# Minibinder variants against an archaeal zinc beta-ribbon protein

The target was an archaeal PF0610-like rubredoxin-like zinc beta-ribbon domain-containing protein.

Target sequence: MTRCRDIIELLSKQAMTLRELAEWFHADTKELLIDLEHISQIIKPGKLVMDPSVCRTCGYVFKDRENRRRPSKCPKCKAEKVSEPVFSIEI

Starting binder, the first baseline: MSEARRELEIASEEIEIAREELKRLRRLIQENASDDEIYERLMKEYREVMQIFLFLFKLIKDLEKILNQ

This is the structural model for those sequences.
């Protein structure tokens, strides 16, 4: 509840990864995924934006909007050099 | 009291500089994603600037609390 308000304020100012949020709030990644899902359902005006993971080897862009976790492997080239998804709030 | 307000003004200017630097670095990281050496160098700089941004974010919130007492 209070953490969700702080997440909204922070992501309105700066795009951040799930790991960066976890370090800042000293929180489990699972807790933050729940917070992000809650925020995506309640935020108005505005929206929670996810800049998706990209394979750094072949450029494949991950399209699964339902999965906010970082993928471990590219389905196209099998490389493990996959960027973290980045979250922000657009008003 | 006037010192805290001045500190808030300075921190507010500094956080916007850090915010713009993070935007620039994120763009450069995306543009250089396939060059591991450049990518890692940019990521290190990004992490350093992110620490500055987060420090300023906390400082601003603390100063706002002081000024609202």
């Amino acid at each position: 509840m209070t953490r969700c308000r702080d997440i909204i304020e922070l992501l309105s100012k700066q795009a951040m990864t799930l790991r960066e949020l976890a370090e800042w709030f000293h929180a489990d990644t699972k807790e933050l995924l729940i917070d992000l899902e809650h925020i995506s359902q309640i935020i108005k005006p505005g929206k929670l934006v996810m800049d998706p993971s990209v394979c750094r080897t072949c450029g494949y862009v991950f399209k699964d909007r339902e999965n906010r976790r970082r993928p471990s492997k590219c389905p196209k080239c099998k490389a493990e050099k996959v960027s973290e998804p980045v979250f922000s709030i657009e008003i | 009291m006037s010192e805290a307000r001045r500190e808030l003004e300075i921190a507010s200017e500094e956080i916007e500089i850090a915010r713009e630097e993070l935007k620039r670095l994120r763009r450069l990281i995306q543009e250089n994603a396939s060059d591991d050496e450049i990518y890692e160098r940019l990521m290190k700089e990004y992490r350093e600037v992110m620490q500055i941004f987060l420090f300023l974010f906390k400082l601003i919130k603390d100063l706002e609390k002081i000024l609202n007492q």

All structures and binding outcomes described here were computed, not measured.

## Variant 1: S34Y and F53L

Binder loop residue S34 grazed target R56, while F53 in helix 2 rested on target L10 and Q14. According to the structural model, S34Y with F53L greatly decreased binding, and neither swap was kept.

Y34 still only grazed R56, and L53 reached only Q14. Leucine may have filled the site less well than the aromatic ring, though neither swap was tested alone.

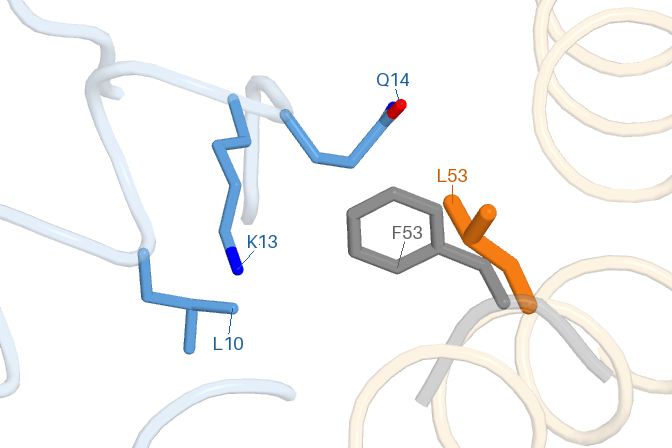
F53L beside target L10, K13 and Q14, with the old side chain gray, the new one orange and target residues blue. Here and below, any dashes link polar atoms that lie close in one sampled model; the description keeps to bonds found in a majority of the models.

## Variant 2: D36E and L54Y

In binder helix 2, D36 formed salt bridges with target R56 and K81, and L54 lay against target L10, M16 and W24. The D36E/L54Y variant was predicted to be a far worse binder than the baseline and was dropped.

E36 kept both bridges. Y54 retained M16 and W24, left L10 and hydrogen-bonded to the backbone of target E20. Either larger side chain may have strained the fit, but the contacts gave no clear explanation.

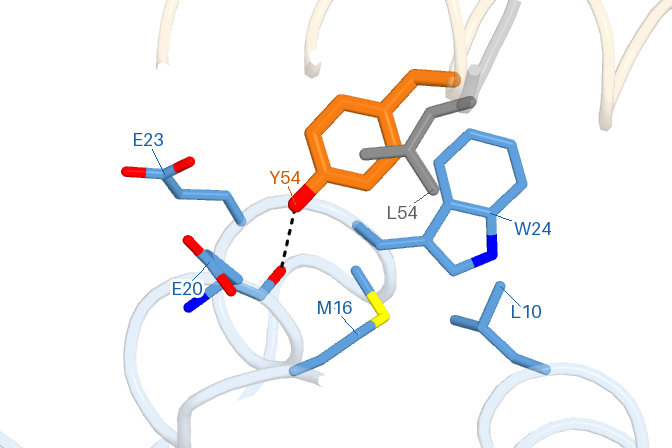
L54Y among target L10, M16, E20, E23 and W24.

## Variant 3: Y39L

Y39 in binder helix 2 packed against target R56. With Y39L, the modelled grip on the target loosened sharply, so tyrosine stayed.

L39 still touched R56, but the backbone of binder A33 lost its hydrogen bond to that arginine. The flat ring probably held R56 in position for its other partners.

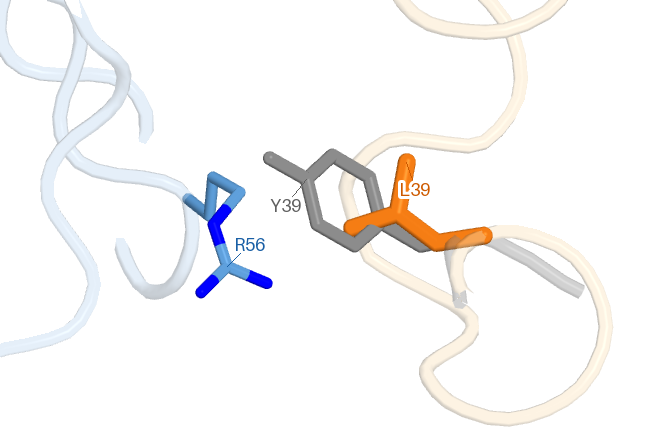
Y39L next to target R56.

## Variant 4: R19F and Q30F

In binder helix 1, R19 lay against target K13 and hydrogen-bonded to its backbone, while Q30 had no lasting target contact. The computed consequence of R19F with Q30F was a loss in binding, and both were discarded.

F19 merely brushed target K13 and Q14, F30 found no stable partner, and binder F53 left target L10. A phenylalanine side chain cannot donate a hydrogen bond, which may have mattered at position 19, although Q30F could also have contributed.

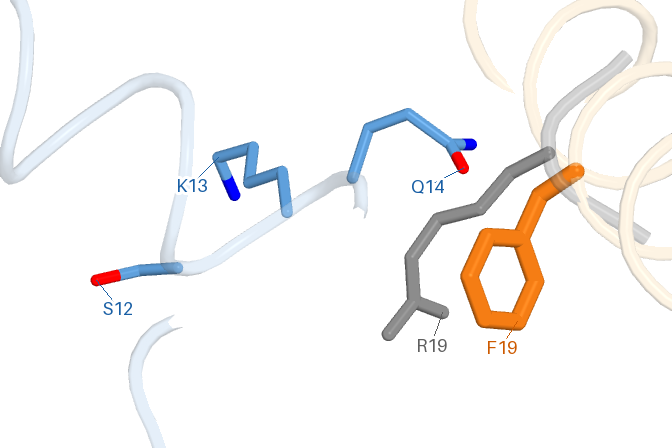
R19F near target S12, K13 and Q14.

## Variant 5: M50L and L54I

In binder helix 2, M50 touched target Q14 and M16, and L54 touched target L10, M16 and W24. The M50L/L54I variant was expected to bind far less tightly than the baseline, which stood.

L50 shifted to target M16 and E20, I54 kept only W24, and binder Y46 lost its hydrogen bond and packing with E20. The altered branching plausibly fitted this patch poorly and displaced Y46.

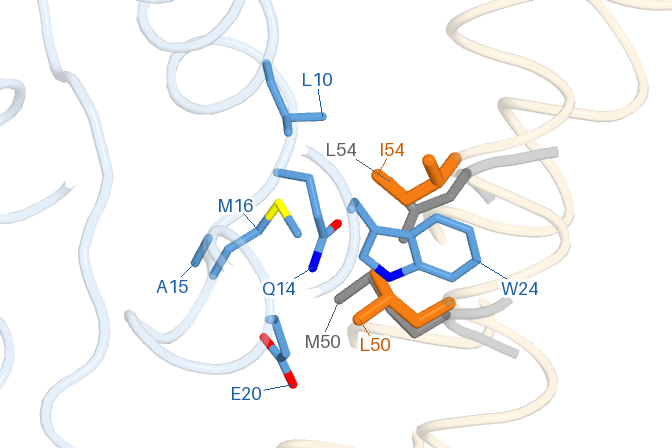
M50L and L54I with target L10, Q14, M16, E20 and W24.

## Variant 6: L22Y

L22 in binder helix 1 sat against target Q14. In the model, L22Y strongly decreased binding, and leucine was retained.

Y22 kept Q14 and hydrogen-bonded to the backbone of target A15, while binder R26 lost its own bond there. The bulky ring seemingly crowded its neighbour, and the new bond only replaced an existing one.

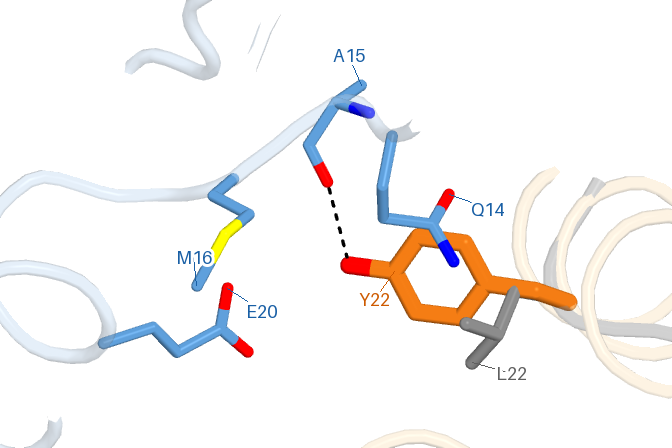
L22Y beside target Q14, A15, M16 and E20.

## Variant 7: F53M and K58R

In binder helix 2, F53 contacted target L10 and Q14, and K58 leaned on target W24. The F53M/K58R variant was a worse predicted binder than the baseline and was set aside.

R58 still met W24, but M53 kept only Q14. Binder R19 lost its bond to the backbone of target K13 and sat close to that lysine's positive charge. The missing ring and this repulsion may both have hurt, though the swaps were not separated.

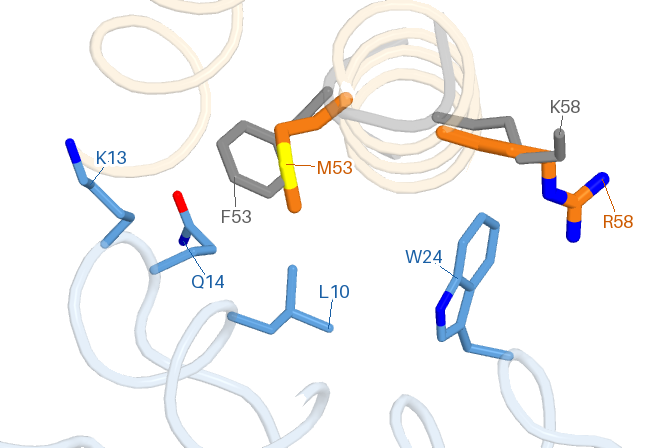
F53M and K58R with target L10, K13, Q14 and W24.

## Variant 8: R19Q and Y46F

Binder R19 bonded to the backbone of target K13, and Y46 in helix 2 both touched and hydrogen-bonded to target E20. With R19Q and Y46F, the predicted grip loosened greatly, and the baseline was unchanged.

The variant could not be placed reliably on the target, leaving its contacts unknown. Removing the hydroxyl that bonded to E20 was one plausible cause.

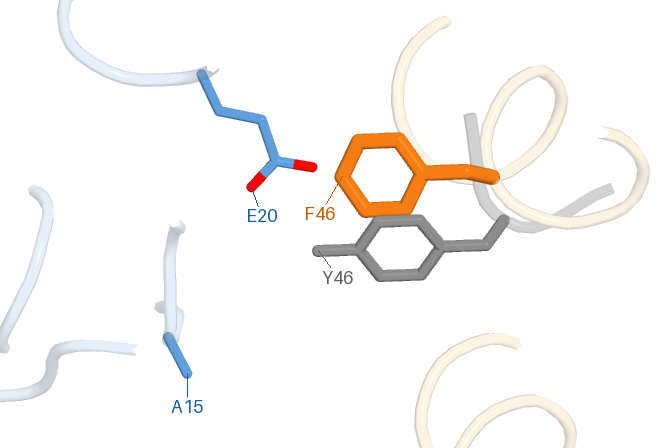
Y46F near target A15 and E20, with the variant laid onto the baseline's pose.

## Variant 9: F57Y

F57 in binder helix 2 packed against target E9, L10 and K13. The computed consequence of F57Y was a gain in binding, and this variant became the baseline.

Y57 kept L10 and K13 and exchanged E9 for target W24. Binder R26 gained target V86, while binder F53 and L54 left L10. Tyrosine may have suited this partly polar site by keeping an aromatic ring while reaching the tryptophan. No new hydrogen bond appeared.

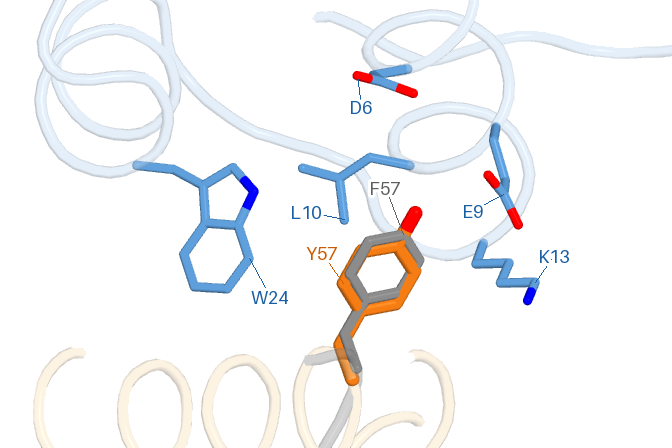
F57Y among target D6, E9, L10, K13 and W24.

## Variant 10: R19A and R26A

In binder helix 1, R19 bonded to the backbone of target K13, while R26 bonded to that of target A15 and touched A15 and V86. The R19A/R26A variant was predicted to bind far less tightly than the baseline and was dropped.

No dependable arrangement of the complex emerged. Alanine's methyl group can make neither bond, so helix 1 probably lost its anchoring.

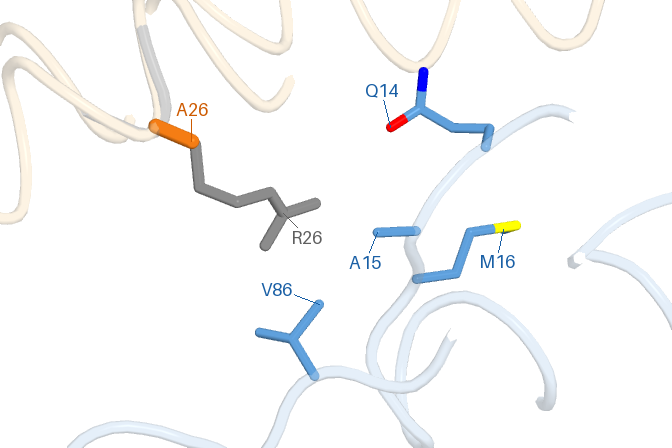
R26A near target Q14, A15, M16 and V86, with the variant superimposed on the baseline's pose.

## Variant 11: Y46Q

Binder Y46 rested on target E20 and hydrogen-bonded to it. According to the model, Y46Q left binding about the same, and the baseline kept tyrosine.

Q46 preserved the hydrogen bond without the packing, suggesting that a donor mattered more here than a ring. Other changes may have balanced out: binder M50 gained target E20 and binder L54 regained target L10, while binder R26 lost its bond to target A15 and its contact with V86.

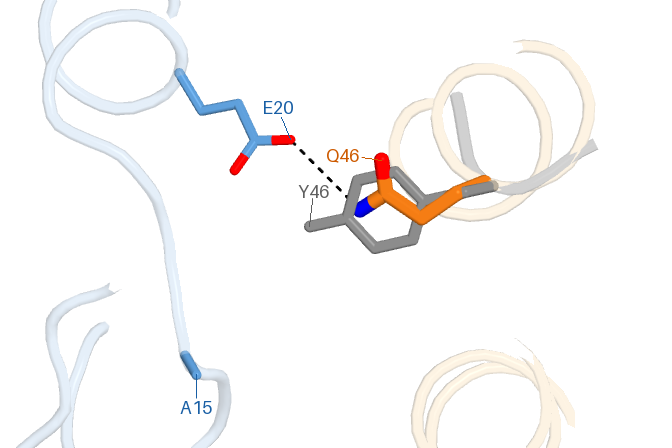
Y46Q beside target A15 and E20.

## Variant 12: D36Y

Binder D36 paired its negative charge with target R56 and K81. The D36Y variant was computed to be a far worse binder than the baseline, so aspartate stayed.

Y36 made no persistent target contact, and binder A33 lost its backbone bond to R56. Removing the charge likely undid the polar network around these two basic residues.

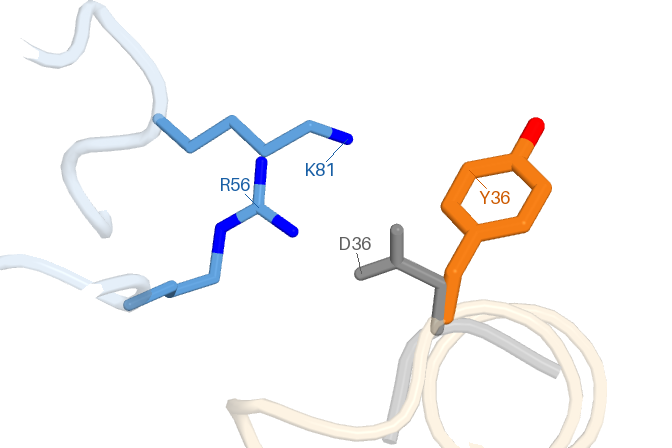
D36Y with target R56 and K81.

## Variant 13: R19E and F53Y

Binder R19 touched target K13 and bonded to its backbone, and binder F53 lay on target Q14. With R19E and F53Y, the modelled grip loosened, and neither swap was adopted.

Y53 still met Q14, but E19 only skimmed K13 and Q14, and binder Y57 lost K13. Glutamate formed no salt bridge with the lysine and cannot donate to a backbone carbonyl. That may explain the loss, although F53Y could have shared in it.

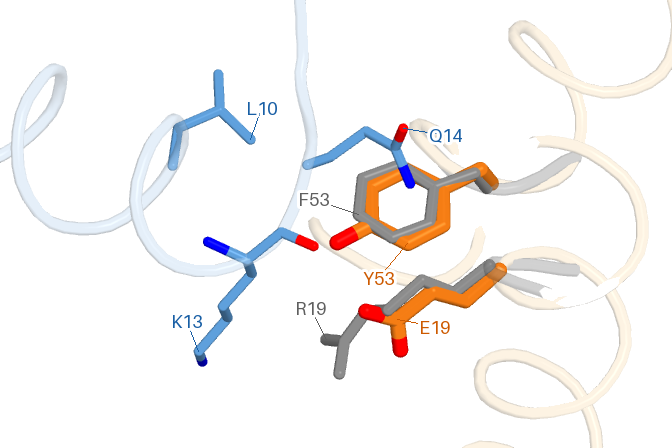
F53Y and R19E near target L10, K13 and Q14.

## Variant 14: R26T and A33V

Binder R26 engaged target A15 and V86, while A33 in the binder's loop touched target R56 and bonded to it through the backbone. The predicted consequence of R26T with A33V was a large loss in binding, and the baseline stood.

T26 had no stable partner on the target, and V33 kept the bond but not the packing. A new salt bridge from binder E40 to R56 did not compensate. Threonine was probably too short to replace arginine, and valine may also have fitted the loop poorly.

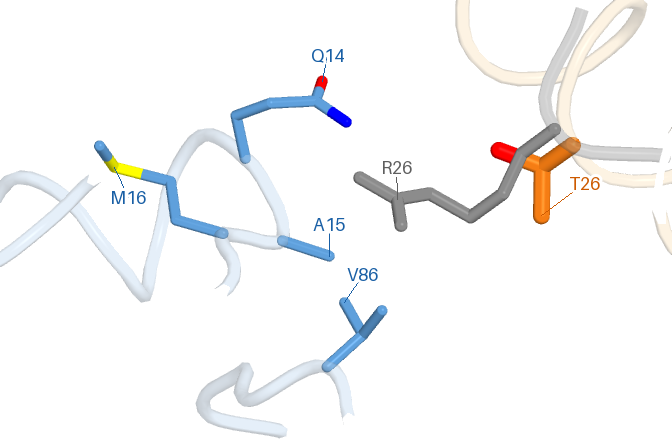
R26T beside target Q14, A15, M16 and V86.

## Variant 15: I15L and R19Q

In binder helix 1, I15 had no lasting target contact, while R19 touched target K13 and bonded to its backbone. The I15L/R19Q variant was predicted to bind more tightly than the baseline and replaced it.

L15 likewise had no steady partner, Q19 kept the backbone bond, and binder F53 regained target L10. Glutamine may have helped by offering a donor without a positive charge beside the lysine, and leucine generally favors helices more than isoleucine does. Neither swap was isolated, but the result pointed to Y46F as the likelier problem in variant 8.

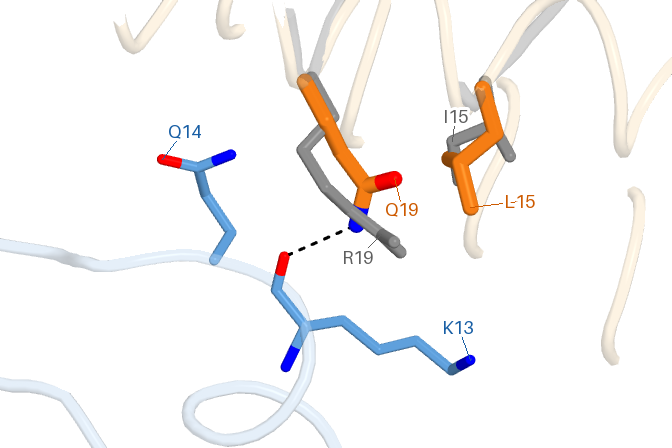
R19Q and I15L with target K13 and Q14.

## Variant 16: M50F

M50 in binder helix 2 lay against target Q14. According to the structural model, M50F decreased binding, and methionine was kept.

F50 moved onto target M16 and E20, and binder Y46 lost its bond and packing with E20. The same pattern had accompanied M50L in variant 5, suggesting that flexible, unbranched methionine left room for Y46.

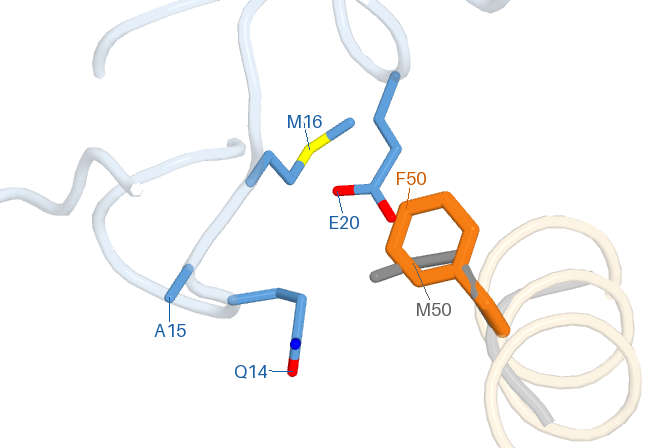
M50F among target Q14, A15, M16 and E20.

## The final design and what the target wants

The best design carried I15L, R19Q and F57Y. It was predicted to bind better than the starting binder, with a confidently modelled interface.

Final sequence: MSEARRELEIASEELEIAQEELKRLRRLIQENASDDEIYERLMKEYREVMQIFLFLYKLIKDLEKILNQ

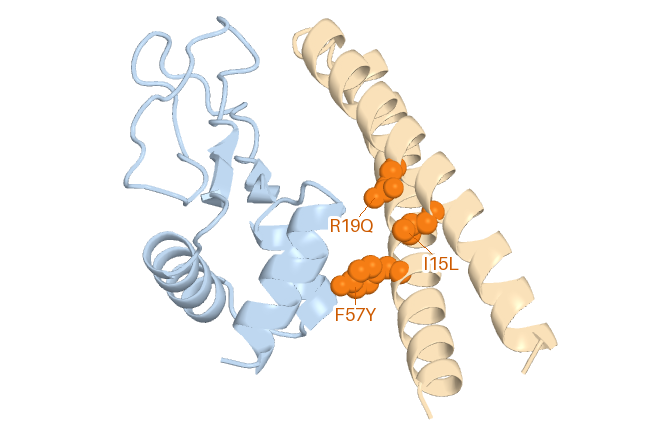
The whole final complex, with the target pale blue, the binder pale orange and side chains that differ from the start as orange spheres.

The predictions favored a largely hydrophobic face on binder helix 2 against target L10, K13, Q14, M16 and W24. This meant flexible methionine at 50, phenylalanine at 53, leucine at 54 and tyrosine at 57. Beside that face, target E20 was best served by a hydrogen-bond donor at binder position 46, either tyrosine or glutamine. Binder K61 formed a salt bridge with target E9 but was never varied.

On binder helix 1, the models favored a neutral donor at 19 for the target's K13 backbone, leucine at 22, and a long arginine at 26 reaching target A15. Around target R56 and K81, they favored binder aspartate at 36, supported by tyrosine at 39 and small alanine at 33.

The predictions argued against removing the donors at binder positions 19 and 46, the charge at 36 or the rings at 39 and 53. They also disfavored shortening 26 and adding bulk or changing branching at 22, 50 or 54. Several of these preferences came only from paired swaps and were correspondingly less certain.